The target is a bacterial putative Se/S carrier protein-like domain-containing protein.

Target sequence: MKESYSVVIFYSTSAAIKTESLAKKVKLEVKLIPVPRHLSSDCGICLRFNSEDKQKIEEILKENKIEYENIYKI

Starting antibody Fv: VH: EVQLVQSGAEVKKPGSSVKVSCKASGYSFDMYGMSWVRQAPGQGLEWMGEIEHFIDATYYAQKFQGRVTITADESTSTAYMELSSLRSEDTAVYYCARFNHGGYALDYWGQGTLVTVSS VL: NFMLTQPHSVSESPGKTVTISCTRSSGSFEKHYVQWYQQRPGSAPTTVIYRGSQRPSGVPDRFSGSIDSSSNSASLTISGLKTEDEADYYCQSSDKELKVDVFGGGTKLTVL

Here is the predicted structure of the unmutated complex.
Amino acid sequence: MKESYSVVIFYSTSAAIKTESLAKKVKLEVKLIPVPRHLSSDCGICLRFNSEDKQKIEEILKENKIEYENIYKI
Amino acid sequence: EVQLVQSGAEVKKPGSSVKVSCKASGYSFDMYGMSWVRQAPGQGLEWMGEIEHFIDATYYAQKFQGRVTITADESTSTAYMELSSLRSEDTAVYYCARFNHGGYALDYWGQGTLVTVSS
Amino acid sequence: NFMLTQPHSVSESPGKTVTISCTRSSGSFEKHYVQWYQQRPGSAPTTVIYRGSQRPSGVPDRFSGSIDSSSNSASLTISGLKTEDEADYYCQSSDKELKVDVFGGGTKLTVL
Repeated sequence: MKESYSVVIFYSTSAAIKTESLAKKVKLEVKLIPVPRHLSSDCGICLRFNSEDKQKIEEILKENKIEYENIYKI
Repeated sequence: EVQLVQSGAEVKKPGSSVKVSCKASGYSFDMYGMSWVRQAPGQGLEWMGEIEHFIDATYYAQKFQGRVTITADESTSTAYMELSSLRSEDTAVYYCARFNHGGYALDYWGQGTLVTVSS
Repeated sequence: NFMLTQPHSVSESPGKTVTISCTRSSGSFEKHYVQWYQQRPGSAPTTVIYRGSQRPSGVPDRFSGSIDSSSNSASLTISGLKTEDEADYYCQSSDKELKVDVFGGGTKLTVL
């Protein structure tokens, strides 16, 4: 069965880059991508992750006090 | 510099298929979508569809749904458009064009590929 | 889906100003944006306006774009017309929810 992607939308580019760095340190598969055309954001990039890793991504955001706008399953 | 280089012109018979390639260079392929737009002789531009390969998503104009397949190969930075069940009215120049999410615009275009469908 | 309607042709003398209209049948340009492309004979199109009123680098400031929400229309205005502006002009917009793009029928600008 094919895994699905989710994205986290941030208020700033620096938050997206920081979260990518932190997620890679714990060996999560993540990628900075443009915000998909059907979504809206104050910044033009977001972080793509495997949907199964959502809890781990949420822990990173909480522990590091990173503000984000929303998480969407693609 | 950004470049989109398309495969060469093709002559096809009705009922066959065509697959046009678009090789991208000069930018991070994963950071932009790729649209396909055609133009029949003496006619206007017609959007066919787009791929956002970084999320495995493709979008098609309703007119082409079921006949068009748009794909991308990240390892070669190449997008493809395949149109099946060709008819004479599919004779056109086919363009690839890079979608820039910041501007919602097609900011760089390939040189175009003439596909002629004749019986 | 929606349609974009443009006049088939417009003409004007060098040095004068021309406006090309683009009317959207449903949805709004403010929500979905509008782009304008110039196409000279034998060439691929190039962007002259994006997001309603923005100019890419290298596009002269005599090209301008605007949106009139009350009539659900967009306009491309070219002032100080030059013979090199003779081209076809296309508006384009999106439906972000349906994830499709649509071009207008195109307007041939003649500079005489």

All structures and binding effects described here are predicted by computation, and none has been measured.

The first candidate, H:Y59->Q, greatly underperforms the starting design in silico (H: and L: mark the antibody's heavy and light chains, target residues have no prefix, and each chain is numbered sequentially). The CDR-H2 tyrosine rests against target R37, whereas glutamine keeps no steady contact. H:Y104 gains packing against R37, but this apparently cannot replace the lost ring. The starting Fv remains the working design.

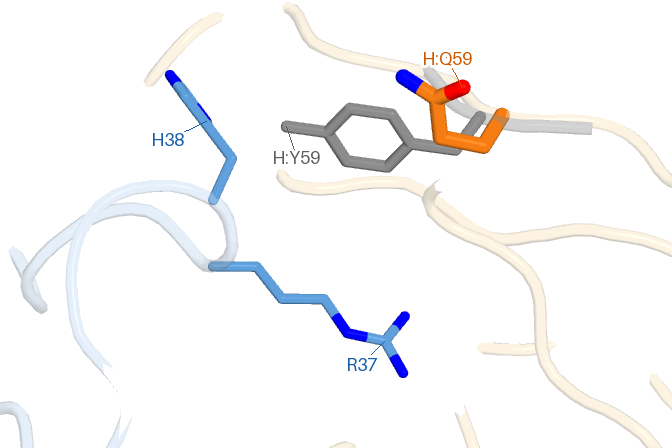
H:Y59->Q near target R37 and H38, with the old side chain in gray, the new one in orange and target residues in blue. Only one of the repeated predictions is pictured each time, with dashes for its possible hydrogen bonds; only those that persist from model to model count as bonds in the text.

Combining H:T58->I with H:H101->Y is predicted to be very harmful. In the working design, H:T58 in CDR-H2 has no lasting contact, while H:H101 in CDR-H3 lies against P34 and R37. The candidate cannot be placed reliably on the target. Tyrosine may be too large for this spot, but the effects of the two mutations cannot be separated.

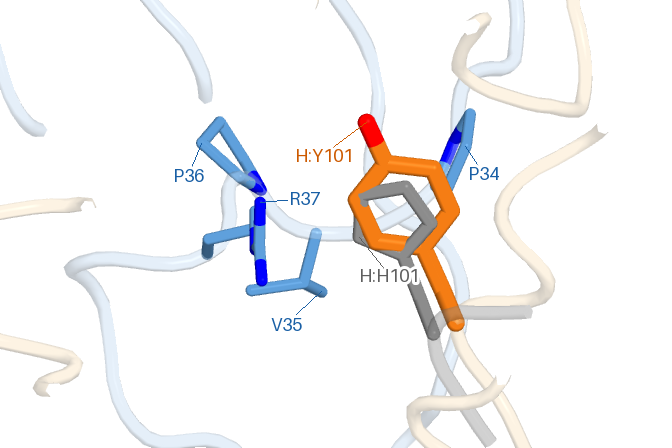
H:H101->Y beside target P34, V35, P36 and R37.

H:D30->E, in CDR-H1, underperforms in silico. Aspartate packs against K31 and forms a salt bridge with it, whereas glutamate only grazes it. The hydrogen bond from H:Y104 to the R37 backbone also disappears. Since the charge is unchanged, the shorter side chain probably positions it better.

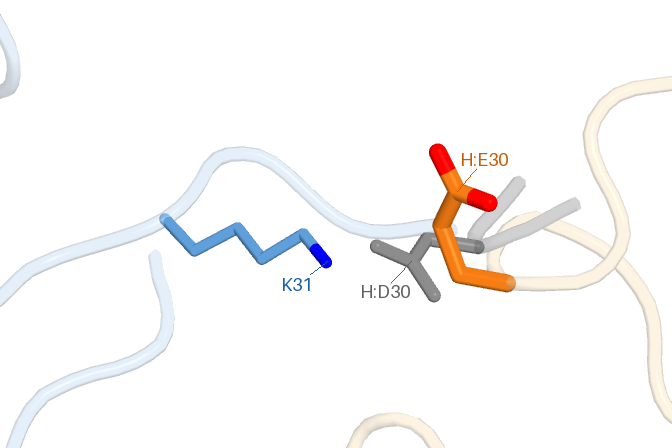
H:D30->E with target K31.

A large loss in silico follows H:F54->G in CDR-H2. Phenylalanine covers I33 and P34 on a target strand while its backbone hydrogen-bonds to R48, and with glycine no dependable binding mode emerges. Removing the ring likely uncovers this nonpolar patch and may also loosen the loop.

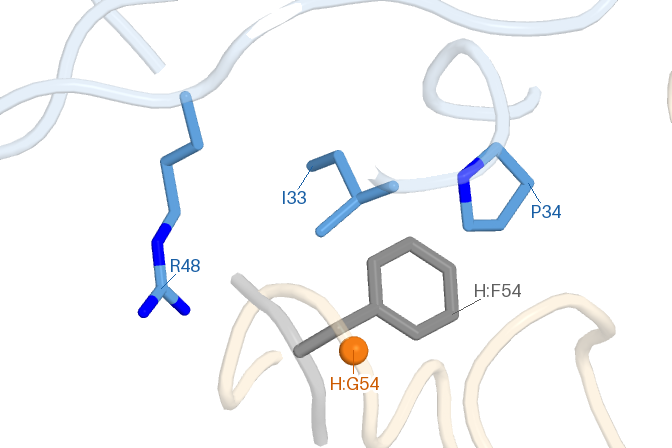
H:F54->G with target I33, P34 and R48.

At the same position, H:F54->D is predicted to be very harmful. The well-defined arrangement against I33, P34 and R48 again gives way to an uncertain one. Aspartate does not bring glycine's flexibility, so the missing hydrophobic ring is the simpler explanation for both results.

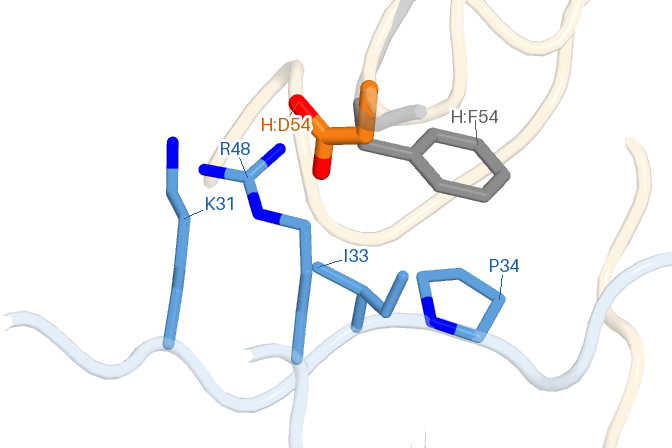
H:F54->D near target K31, I33, P34 and R48.

The candidate carrying H:E50->H and L:H32->N outperforms the working design in silico. In CDR-H2, histidine gives up glutamate's salt bridge to R37 but still packs against it, and H:Y104 gains packing there too. Position L:32 in CDR-L1 has no steady contact before or after. R37 may not need a second acidic partner besides L:D101, although neither mutation can be credited alone. Both are carried forward.

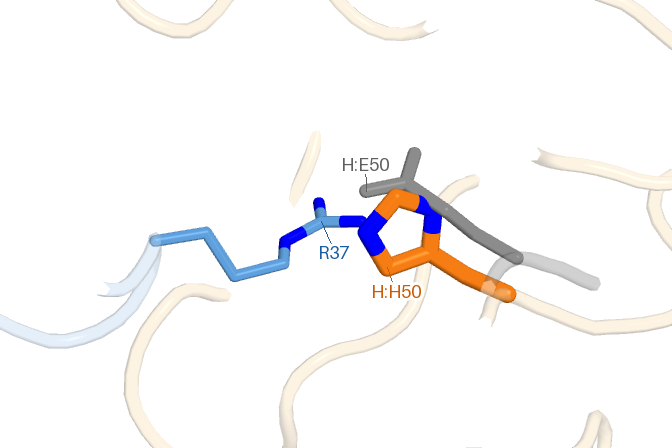
H:E50->H with target R37.

L:S94->R, in CDR-L3, falls far short of this new working design in silico. Serine only brushes R37, while arginine hydrogen-bonds to its backbone and brings a positive charge close to it. The L:K99 backbone gains a hydrogen bond to R37, but H:Y104 loses both its hydrogen bond and its packing. Repulsion and the loss of the tyrosine's contacts plausibly outweigh the new bonds.

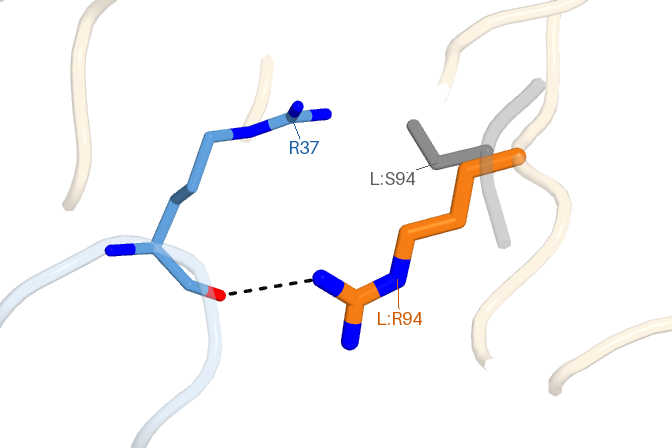
L:S94->R with target R37.

The prediction for L:D101->T, also in CDR-L3, is one of severe harm. Aspartate forms a salt bridge with R37, and the threonine candidate has no trustworthy placement on the target. With the acid at H:50 already gone, this charge appears to be important for holding the arginine.

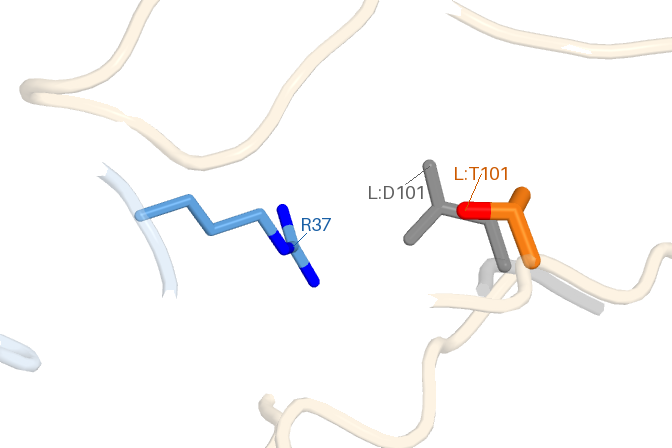
L:D101->T with target R37.

Together, H:M31->I, H:Y32->F and H:I55->F underperform by a wide margin in silico. In the working design's CDR-H1, H:M31 lies on I33 and P34 and H:Y32 skims P34, while H:I55 in CDR-H2 meets P36 and I74. The candidate's complex is too uncertain for contacts to be assigned. All the replacements are hydrophobic, which suggests a problem of shape without showing where it lies.

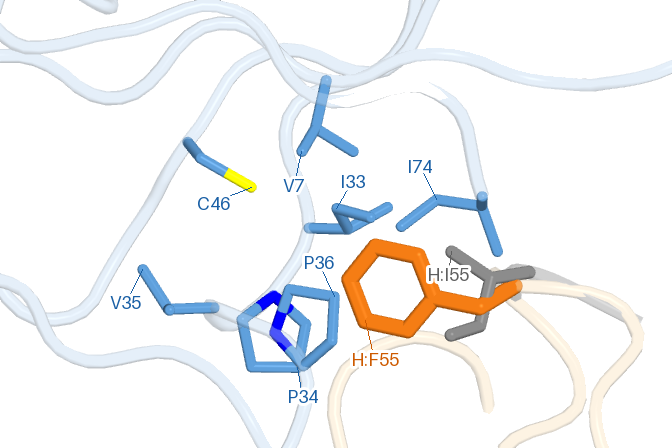
H:I55->F, with the candidate overlaid on the working design's pose, among target V7, I33, P34, V35, P36, C46 and I74.

H:F54->N paired with H:Y59->L is predicted to be strongly harmful. Asparagine keeps the I33 contact and the backbone hydrogen bond to R48 but loses P34. Leucine packs against R37, where tyrosine at this stage makes only slight contact with R37 and H38. The earlier H:54 results point toward the lost phenylalanine, though the leucine may contribute.

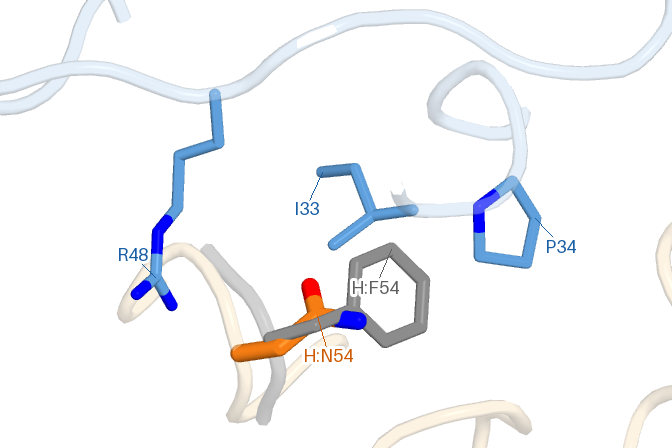
H:F54->N with target I33, P34 and R48.

On its own, H:H50->Q is predicted to be helpful. Glutamine preserves histidine's packing against R37 and adds a hydrogen bond to it, and L:K99 now also packs against that residue. A flexible, neutral amide seems well placed to accept a hydrogen bond from the arginine. H:Q50 enters the working design.

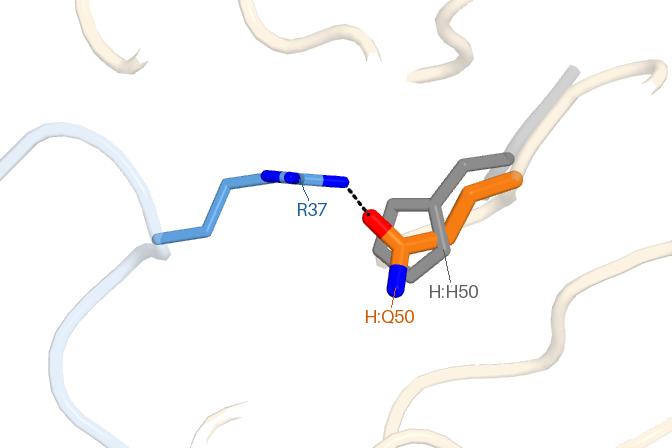
H:H50->Q with target R37.

H:H101->N is predicted to be harmless, leaving performance about level. Both side chains contact P34, but asparagine exchanges packing against R37 for a hydrogen bond to the V35 backbone. The trade appears to be even, and the working design keeps histidine.

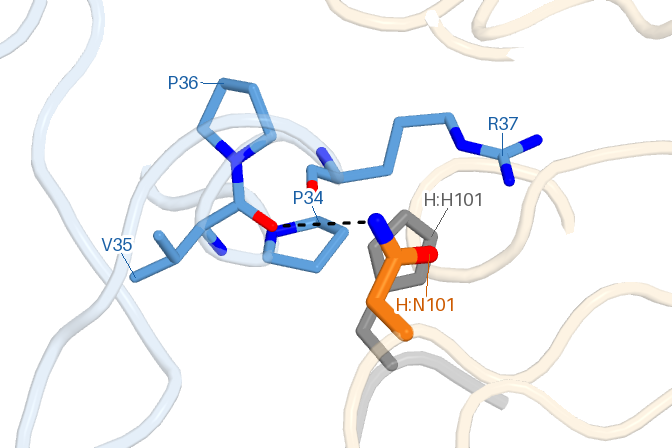
H:H101->N beside target P34, V35, P36 and R37.

With H:M31->V and H:Y32->F, the candidate underperforms markedly in silico. Valine retains P34 but no longer reaches I33, and phenylalanine loses tyrosine's faint contact with P34. Packing of H:D30 against K31 and of L:K99 against R37 is lost as well. Methionine's long, unbranched side chain may span the strand better than valine or isoleucine, but both were tested alongside H:Y32->F, which could also be responsible.

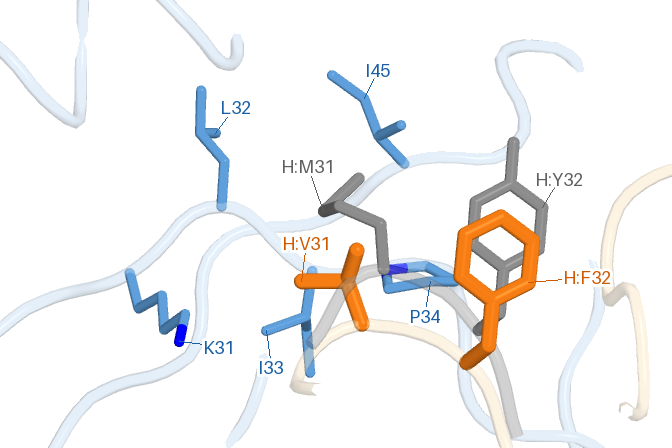
H:M31->V and H:Y32->F near target K31, L32, I33, P34 and I45.

The combination of H:M34->I, H:H101->N and L:Q54->N roughly matches the working design in silico. Asparagine at H:101 again keeps P34 and swaps R37 for the V35 backbone. Neither H:34 in CDR-H1 nor L:54 in CDR-L2 steadily engages the target before or after, which may be why these mutations are tolerated. None is adopted from this candidate.

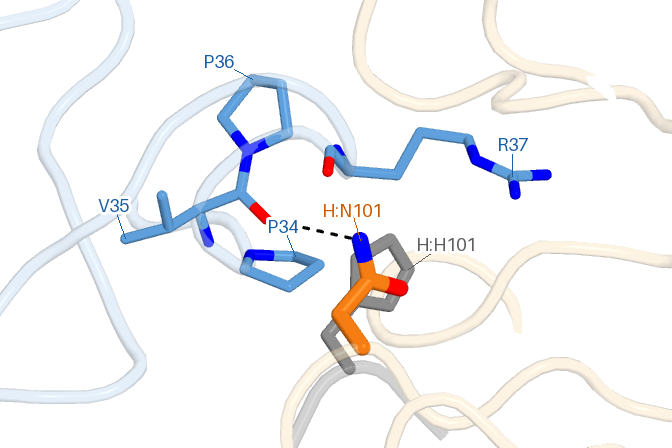
H:H101->N with target P34, V35, P36 and R37.

Introducing H:E52->Y and H:F99->W is predicted to do substantial harm. H:E52 in CDR-H2 packs against R37 and hydrogen-bonds to its backbone, and H:F99 in CDR-H3 also lies against it. No reliable complex is obtained with the larger aromatic side chains. Crowding around the arginine is a possible cause, as is loss of the glutamate's hydrogen bond.

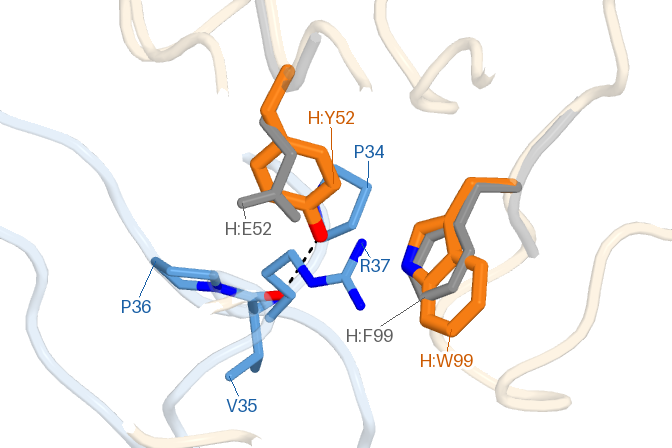
H:E52->Y and H:F99->W near target P34, V35, P36 and R37.

H:Q50->D with H:F54->Q greatly underperforms in silico. Aspartate replaces the hydrogen bond and packing at R37 with a salt bridge, while glutamine at H:54 keeps I33 and the backbone bond to R48 but loses P34. R37 also loses packing from H:H101 and L:K99, along with a hydrogen bond that L:S94 makes in the current working design. The added charge pair seems not to offset these losses, although the share due to each mutation is unknown.

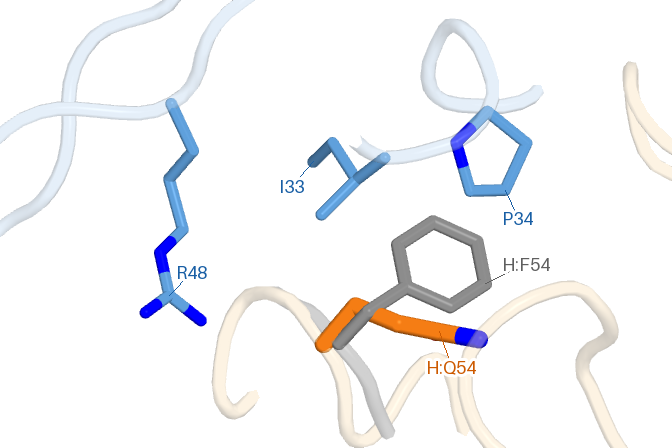
H:F54->Q with target I33, P34 and R48.

A candidate combining H:T58->A, H:H101->N and H:A105->V outperforms the working design in silico. Asparagine once more contacts P34 and the V35 backbone instead of P34 and R37, and H:Y104 gains a hydrogen bond to R37 as L:S94 loses one. Neither H:58 nor H:105 in CDR-H3 has a steady target contact before or after, so the contacts do not clearly explain the gain. Because H:H101->N alone is neutral, one or both of its companions probably contribute, perhaps by adjusting loop shape. All three are retained.

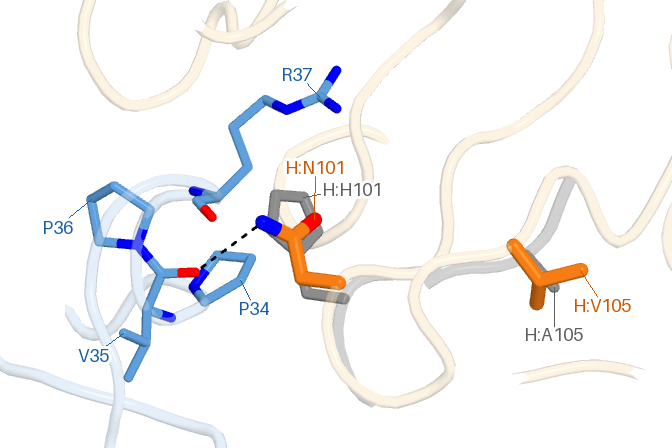
H:H101->N and H:A105->V with target P34, V35, P36 and R37.

This candidate is the best design overall. It differs from the start by H:E50->Q, H:T58->A, H:H101->N, H:A105->V and L:H32->N, far outperforms it in silico, and has a confidently predicted interface.

Final antibody Fv: VH: EVQLVQSGAEVKKPGSSVKVSCKASGYSFDMYGMSWVRQAPGQGLEWMGQIEHFIDAAYYAQKFQGRVTITADESTSTAYMELSSLRSEDTAVYYCARFNNGGYVLDYWGQGTLVTVSS VL: NFMLTQPHSVSESPGKTVTISCTRSSGSFEKNYVQWYQQRPGSAPTTVIYRGSQRPSGVPDRFSGSIDSSSNSASLTISGLKTEDEADYYCQSSDKELKVDVFGGGTKLTVL

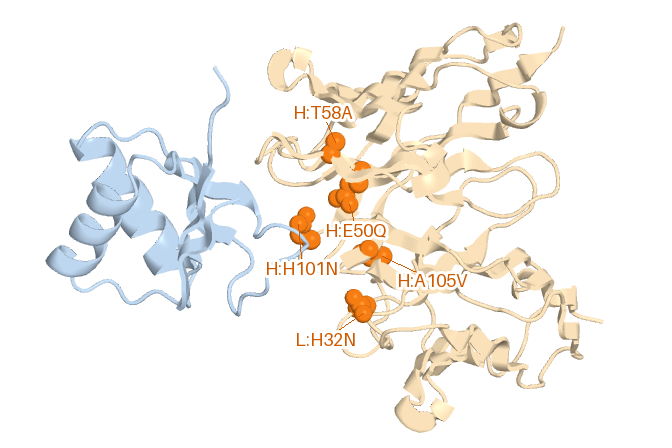
The whole final complex, with the target in pale blue, the antibody in pale orange and side chains that differ from the start as orange spheres.

The predictions favor a binder that encloses R37 in the target's loop with a mixture of charged, polar and aromatic groups. L:D101 supplies the salt bridge, a neutral amide at H:50 supplies a hydrogen bond, and H:E52 holds the backbone. The rings of H:Y59, H:F99 and H:Y104 pack around the arginine, with H:Y104 also hydrogen-bonding to it. Further along the loop, L:K99 lies against R37 and H38, and L:K96 hydrogen-bonds to S40, though neither lysine is tested by mutation.

Beside this site, the predictions favor hydrophobic cover for I33 and P34, most clearly from the ring of H:F54 and probably from H:M31, with H:I55 against P36 and I74. Target K31 pairs with a short acid at H:30 and with framework residue H:E74. Histidine and asparagine both suit H:101, and the best design combines asparagine with H:A58 and H:V105.

The models disfavor small or polar replacements for H:F54, glutamine at H:59, a longer acid at H:30, loss of the charge at L:101 and an arginine at L:94 facing R37. Less certainly, because the evidence comes from combined mutations, they also argue against branched residues at H:31 and larger aromatic side chains at H:52, H:55, H:99 and H:101.